Side-chain replacements in a minibinder against an HPr domain-containing protein

The target was an HPr domain-containing protein from Gammaproteobacteria.

Target sequence: MPAREIEIINKLGLHARASAKFVGVAGQFKETTIRVGRTPEPETMIDGKSIMAMMMLAAGKGTTIHLQTQGEQEHEAMDALVDLINRYFDEGE

Starting binder sequence: SKKAQRRFIKRILKVIEDLLDYFEEELPDGGRKRFEKLLIGQFVKWFLKNLSLEVYEELVKKGLNSKNKQLRKFMKKVKKQYDKESQ

Folding the sequences together gives this model.
């Protein structure tokens, strides 16, 4: 089960547009569970395919999130989501 | 506490407002109706899973009485769907 700590680096953080893009990418991996949290504890993890849950996470610029993927394409999903975050959610900054 | 509950509800309403504003700007008119239907479903599912009835009822009351017309209209649709699914 891949697990990563990754910093949110785009100016607006996980606001509506970024959260929608995250959920869109996560949804491409139908047989992969995607969990996101502000801490590594399982009880704090939310569904990375839920836009409401992602928005409620309120992860601003500079926040480190914990990302876990599990399932058929777990490595591909991790790579895609990490790449999206590191491209500033395609927001230019 | 009652103070923490009020903050939590305000935060949920802010998230709903931000999503409604974002998708109003991003979608053509036809897609907006389809997207709204999808959002209603996701919010109702989230509310059923994550909110006590007491918190849900306070959330809906505040949303239906908001100065934001778009939020009021959306919350009417949410309540209708929630009532169906909670039977």
């Amino acid at each position: 089960m891949p697990a990563r700590e990754i910093e949110i680096i785009n100016k607006l953080g996980l606001h509506a547009r970024a959260s929608a893009k995250f959920v869109g990418v996560a949804g491409q991996f139908k047989e992969t569970t995607i969990r996101v949290g502000r801490t590594p504890e399982p009880e704090t993890m939310i569904d990375g395919k839920s836009i409401m849950a992602m928005m409620m996470l309120a992860a601003g610029k500079g926040t480190t999130i914990h990302l876990q993927t599990q399932g058929e394409q777990e490595h591909e999903a991790m790579d895609a989501l990490v790449d999206l975050i590191n491209r500033y959610f395609d927001e230019g900054e | 506490s009652k103070k923490a509950q009020r903050r939590f509800i305000k935060r949920i309403l802010k998230v709903i407002e931000d999503l409604l504003d974002y998708f109003e700007e991003e979608l053509p008119d036809g897609g907006r109706k389809r997207f709204e239907k999808l959002l209603i479903g996701q919010f109702v599912k989230w509310f059923l899973k994550n909110l006590s009835l007491e918190v849900y009822e306070e959330l809906v009351k505040k949303g239906l009485n908001s100065k934001n017309k778009q939020l009021r209209k959306f919350m009417k649709k949410v309540k209708k769907q929630y009532d169906k699914e909670s039977q």

Every structure and outcome described here was a computational prediction, not a laboratory measurement.

Binding was evaluated for F43T, in the binder's second helix, which was predicted to help greatly. F43 had rested against target M52, whereas the threonine only grazed it, and binder I16 gained a contact with that methionine. The smaller side chain may have let M52 settle closer to the first helix. This mutant became the parent sequence.

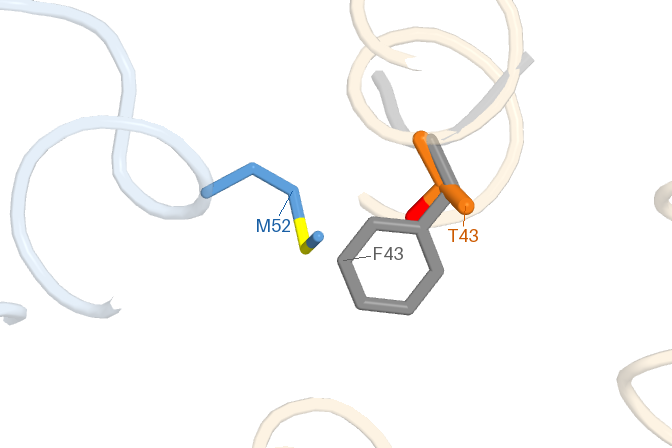
F43T beside target M52, with the old side chain in gray, the new one in orange and the target in blue. Throughout, dashed lines are the polar contacts of just the one model drawn; the text goes by what most predictions agree on, which may be fewer bonds.

The L19N replacement, in the first helix, compromised predicted affinity. The leucine had lain against target A16, I51 and M55. Asparagine reached target H15 and hydrogen-bonded to the backbone of A16 but gave up I51, while binder V15 lost target M52 and binder Y22 shifted its contacts. The hydrogen bond apparently could not make up for a poorer hydrophobic fit, and L19 stayed.

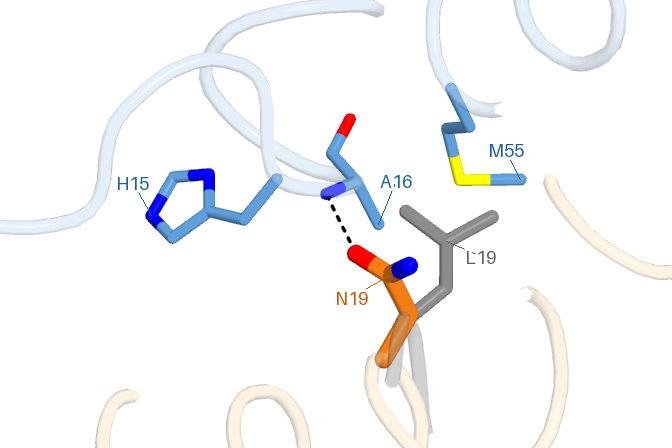
L19N with target H15, A16 and M55, the old binder superimposed on the new pose.

With V15I, Y22E and F23M included in its first helix, the binder was expected to underperform the parent sequence. I15 kept the valine's contacts with target M52, M55 and M56, and M23 lost the phenylalanine's faint touch on target I51. E22 formed a salt bridge with target R17 but lacked the tyrosine's reach to A20, and binder I12 lost target M56. No single replacement could be blamed from this mutant, which was set aside.

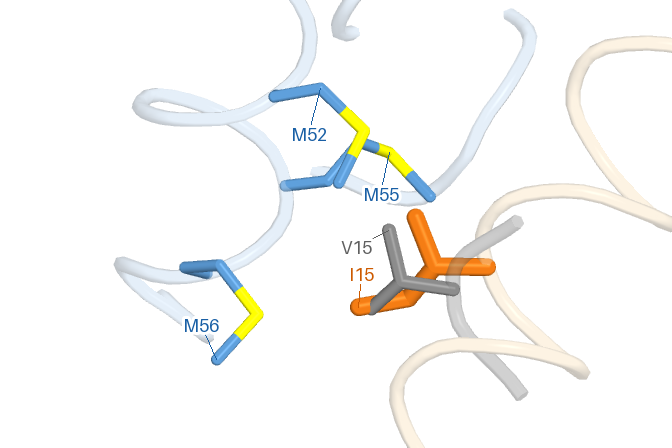
V15I with target M52, M55 and M56.

When the binder took on V15M, D18M and Y22F, its modelled engagement was severely impaired. Position 15 lost target M52, position 22 lost target A16, and position 18 remained marginal. Binder R11 also let go of target M56, backbone hydrogen bond included, and binder W46 lost target A53. Losses this widespread suggested a shift in how the binder sat, and none of these replacements was kept.

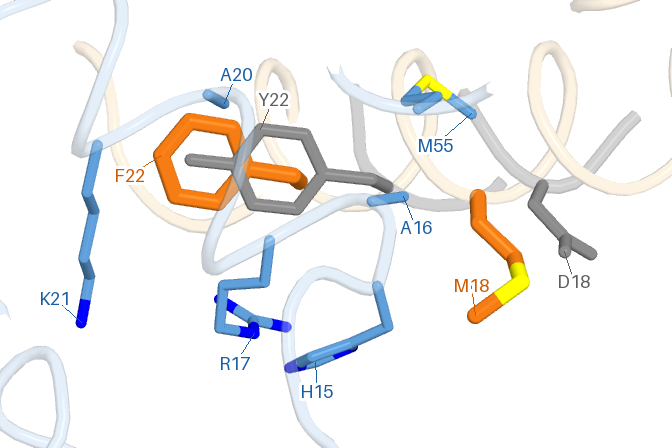
Y22F and D18M with target H15, A16, R17, A20, K21 and M55.

A mutant combining D18S, Y22Q and Q42N neither helped nor hurt computed binding. S18 was as peripheral as the aspartate, and Q22 held target A16 and R17 but not A20. In the second helix, N42 traded a hydrogen bond to the backbone of target I51 for bonds to S50 and the backbone of M52. Gains and losses may have cancelled, or each may have been small. The parent sequence stood.

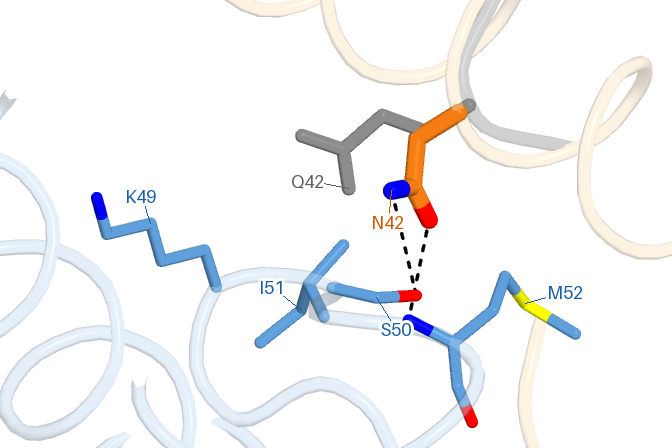
Q42N with target K49, S50, I51 and M52.

The I16S replacement, in the first helix, lowered predicted affinity. Isoleucine had pressed against target M52, which serine scarcely reached. Binder T43 picked up a contact with M52, but that seemed a poor substitute for a hydrophobic side chain beside the methionine. I16 was retained.

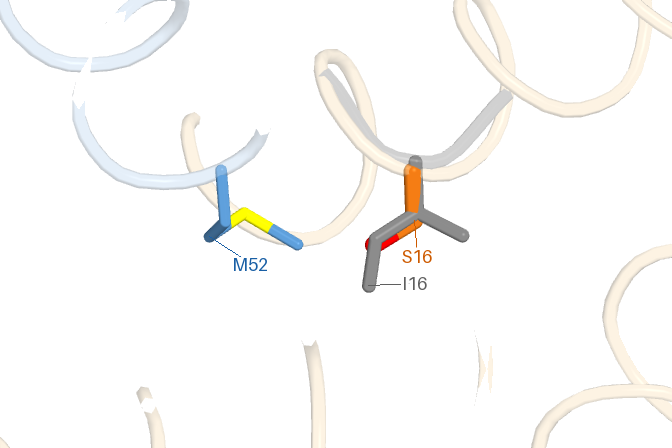
I16S beside target M52.

With K67D included, the binder was predicted to track the parent sequence closely. Neither residue at this loop position made lasting contact with the target, which probably explained why reversing the charge mattered so little. It was not carried forward.

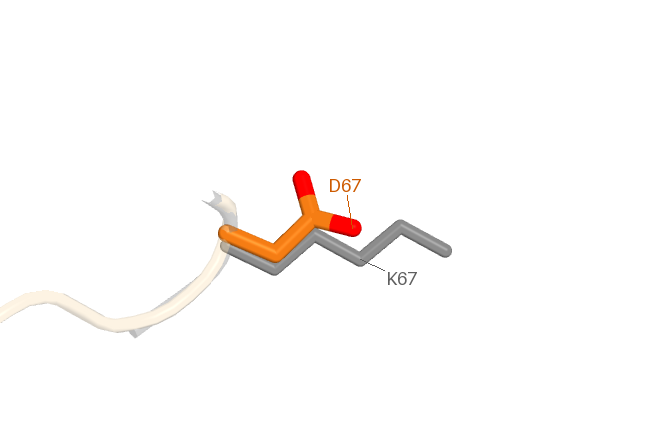
K67D, with no target residue near enough to be shown.

When the binder took on F23M alone, its predicted engagement was enhanced. The phenylalanine had only brushed target I51, and the methionine had no stable contact, but binder F35 now met I51. The benefit was plausibly indirect, with a flexible side chain making room for F35. F23M joined F43T in the parent sequence, and its result implied that the earlier loss with V15I and Y22E had involved one or both of those partners.

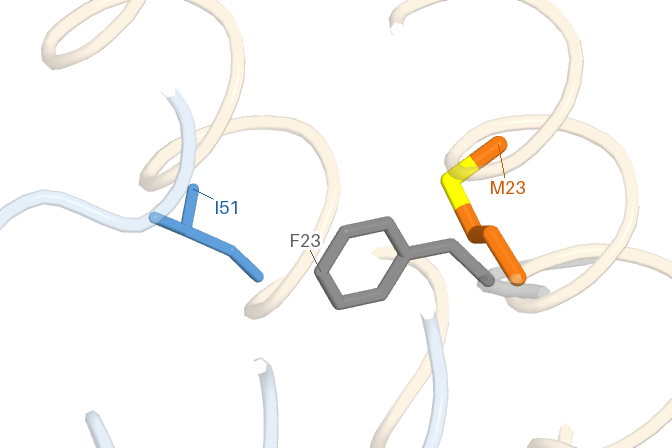
F23M beside target I51.

Binding was evaluated for F8Y, early in the first helix, which made no appreciable difference to the prediction. Tyrosine leaned on target M56 where phenylalanine had hardly reached it, but the closer contact brought no evident benefit. The parent sequence was left as it was.

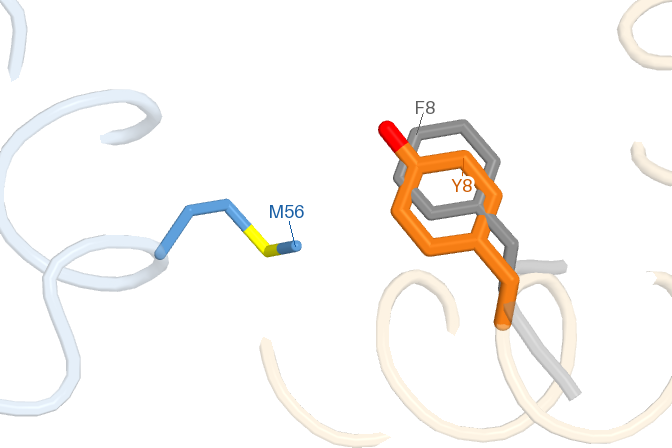
F8Y beside target M56.

The L19Y replacement weakened modelled affinity. Tyrosine kept the leucine's contacts with target A16, I51 and M55, and added target S19 and a hydrogen bond to the backbone of I51. Binder D18 and F35 also gained contacts, while binder V15 lost target M56. The ring may have been too bulky to sit comfortably, however much it touched. Leucine was kept.

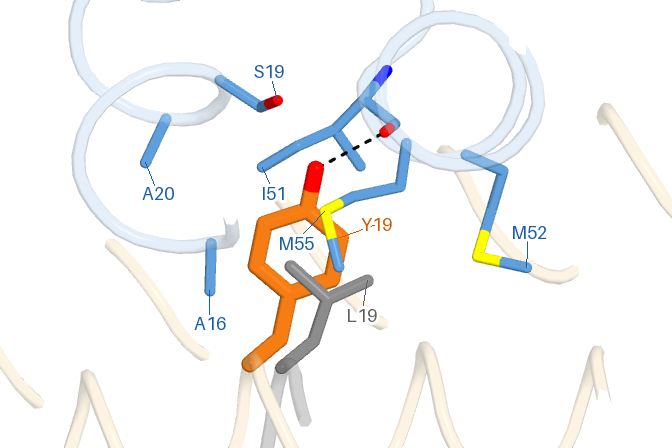
L19Y with target A16, S19, A20, I51, M52 and M55.

With R11Q in its first helix, the binder was expected to match the parent sequence. Glutamine stayed against target M56 but lacked the arginine's hydrogen bond to its backbone, so that bond appeared dispensable. The replacement was not adopted.

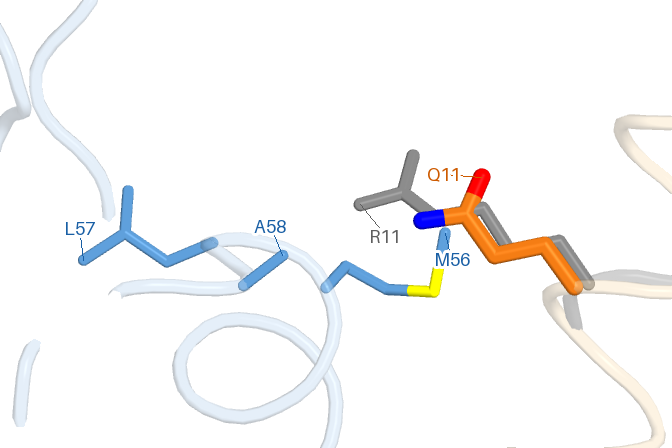
R11Q with target M56, L57 and A58.

When the binder took on K14R, G31S and Q70R, its computed engagement was preserved. These positions, in the first, second and fourth helices respectively, had no persistent contact with the target before or after. None entered the parent sequence.

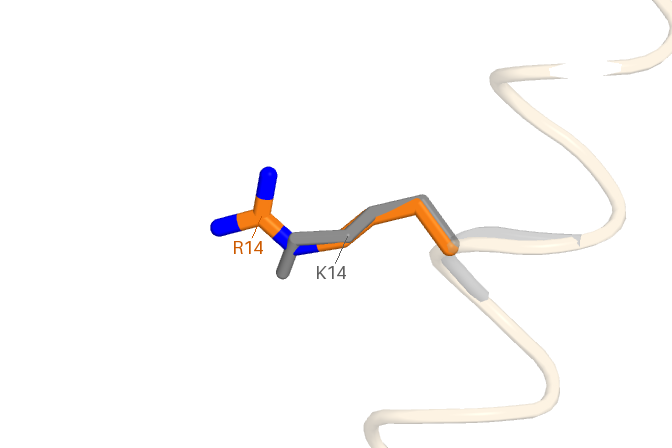
K14R, with no target residue within drawing range.

Binding was evaluated for I16V, L19E and E26I together, which were predicted to hurt it badly. V16 still met target M52, but I26 could not form the glutamate's salt bridge with target R17, and binder Y22 lost target A16 and R17. E19 behaved much as asparagine had, giving up target I51 for H15 and a hydrogen bond to the backbone of A16. A charge in the hydrophobic patch and the release of R17 were both likely costs, though they could not be separated. The mutant was dropped.

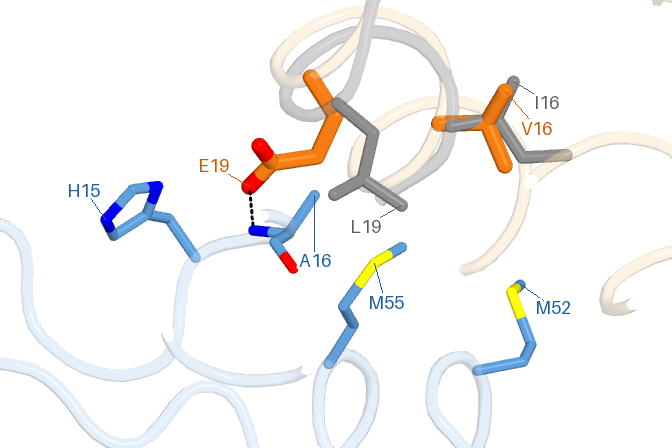
L19E and I16V with target H15, A16, M52 and M55, the old binder superimposed on the new pose.

The L19F replacement sharply reduced predicted affinity. Phenylalanine lost the leucine's contacts with target A16, I51 and M55 and lay against M52 instead. Taken with L19Y, this suggested that hydrophobicity was not enough and that the site suited an aliphatic side chain better than a rigid ring. L19 again stayed.

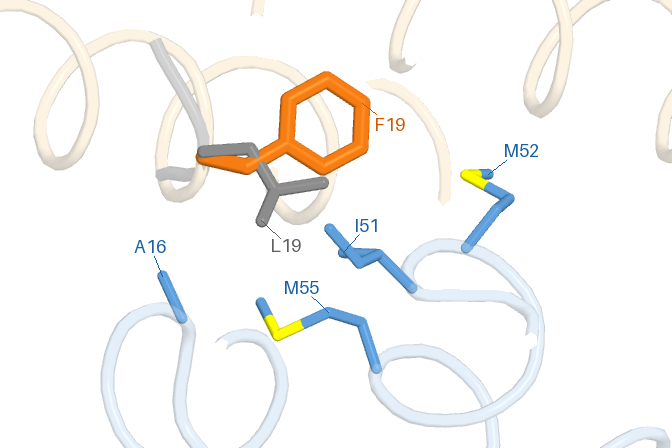
L19F with target A16, I51, M52 and M55.

With V15I, R32K and Q42E included, the binder was predicted to stay level with the parent sequence. I15 touched the same methionines as valine, although binder I12 again lost target M56, and position 32 in the second helix stayed clear of the target. E42 hydrogen-bonded to target S50 in place of the backbone of K49 and I51. Nothing was carried forward, but the tolerance of V15I here pointed to Y22E as the likelier liability in the earlier mutant that held both.

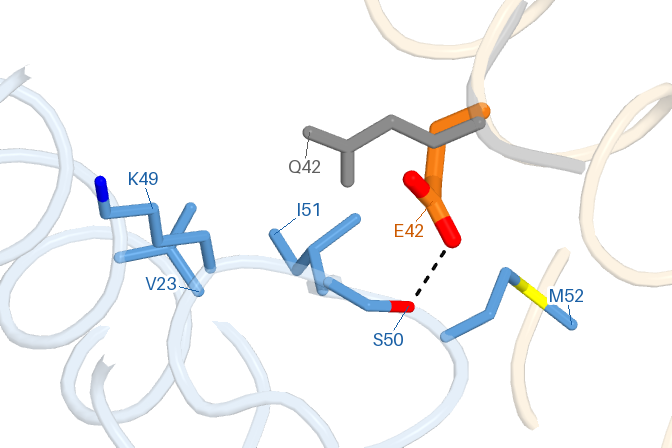
Q42E with target V23, K49, S50, I51 and M52.

When the binder took on D83K, its modelled engagement was essentially unchanged. Neither aspartate nor lysine at this fourth-helix position engaged the target in any sustained way, and the parent sequence kept D83.

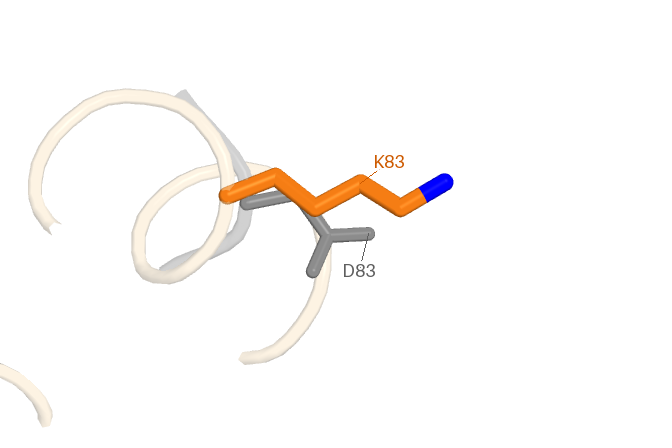
D83K, with no target residue close enough to appear.

Binding was evaluated for Y22D, which did considerable harm in the prediction. Aspartate kept target A16 and R17 and made a salt bridge with the arginine, but lost A20. That loss alone did not explain the result, since glutamine had also missed A20 in a mutant that held level. A negative charge here may have been costly to desolvate, or may have competed with binder E26 for R17. Y22 was retained.

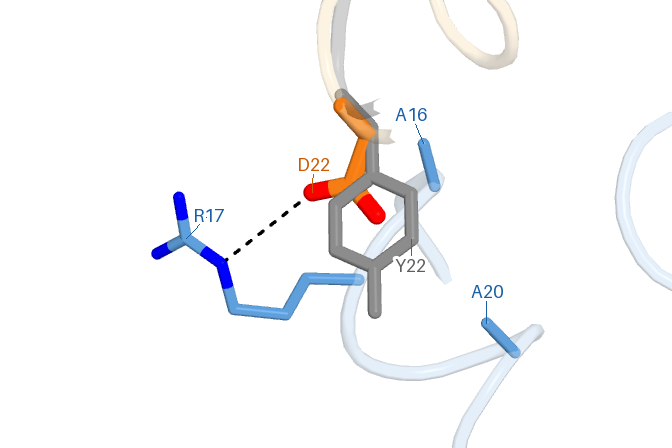
Y22D with target A16, R17 and A20.

The combination of F8Y, L38F and T43V boosted predicted affinity. Y8 again made fuller contact with target M56. In the second helix, F38 reached target I51 where leucine had made no regular contact, and V43 nestled against M52, which threonine had only skimmed. Because F8Y alone had been neutral, the added nonpolar contact at 38 or 43 was the likelier source of the gain, though neither was tested separately. All three entered the parent sequence.

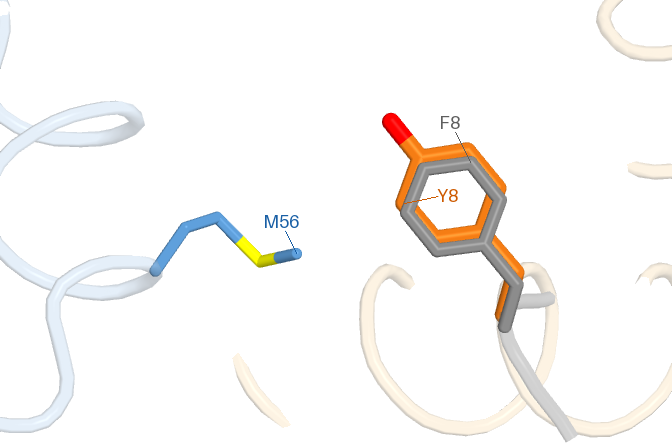
F8Y shown with target M56.

With I12W, L19K and E26F included, the binder was expected to fall far below the parent sequence. In the parent's first helix, I12 had touched target M56, L19 had sat among target A16, I51 and M55, and E26 had paired with target R17. The mutant could not be placed reliably on the target, so its contacts offered no explanation. Added bulk, a charge in the hydrophobic patch and the missing salt bridge could each have contributed. It was discarded.

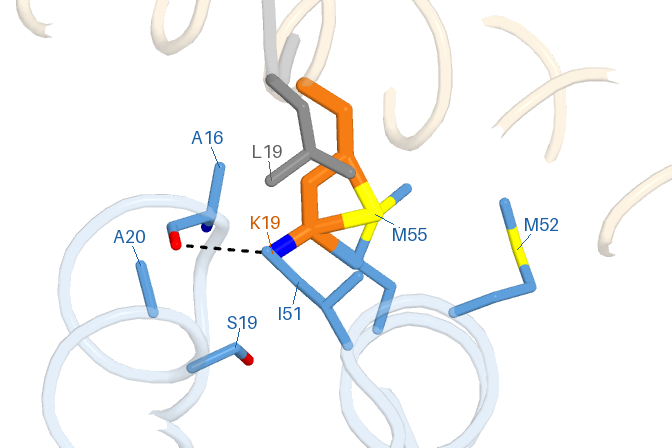
L19K with target A16, S19, A20, I51, M52 and M55.

The best design overall carried F8Y, F23M, L38F and F43V, the last by way of threonine. Its interface was modelled with confidence, and it was predicted to bind far better than the starting design.

Final binder sequence: SKKAQRRYIKRILKVIEDLLDYMEEELPDGGRKRFEKFLIGQVVKWFLKNLSLEVYEELVKKGLNSKNKQLRKFMKKVKKQYDKESQ

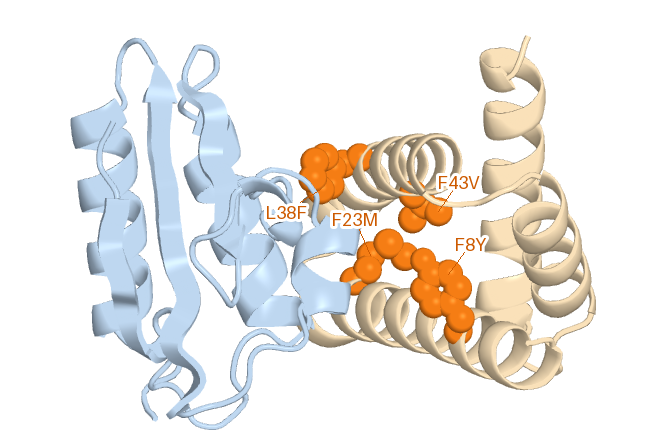
The final complex, with the target in pale blue, the binder in pale orange and the side chains that differ from the start as orange spheres.

The predictions favored a binder that covered target I51, M52, M55 and M56 with closely fitting hydrophobic side chains. Binder L19, lying against target A16, I51 and M55, was the most consistently sensitive position, as every mutant with a polar, charged or aromatic residue there fared worse. Around target M52, the preference was for aliphatic residues at binder positions 15 and 16 and a small branched one at 43, with W46 alongside. Binder Y8, R11 and I12 surrounded target M56, while binder F35, F38 and Q42 covered target I51, apparently helped by methionine at binder position 23.

Near target R17, the favored design kept binder Y22 and the E26 salt bridge, although E26 was never replaced alone and glutamine at 22 was tolerated in combination. Polar replacements at binder positions 11 and 42 made little difference, as did those tried at 14, 31, 32, 67, 70 and 83. The predictions argued against phenylalanine at 43 or 23, serine at 16, an acidic residue at 22, and any trade of the leucine's fit at 19 for a new hydrogen bond.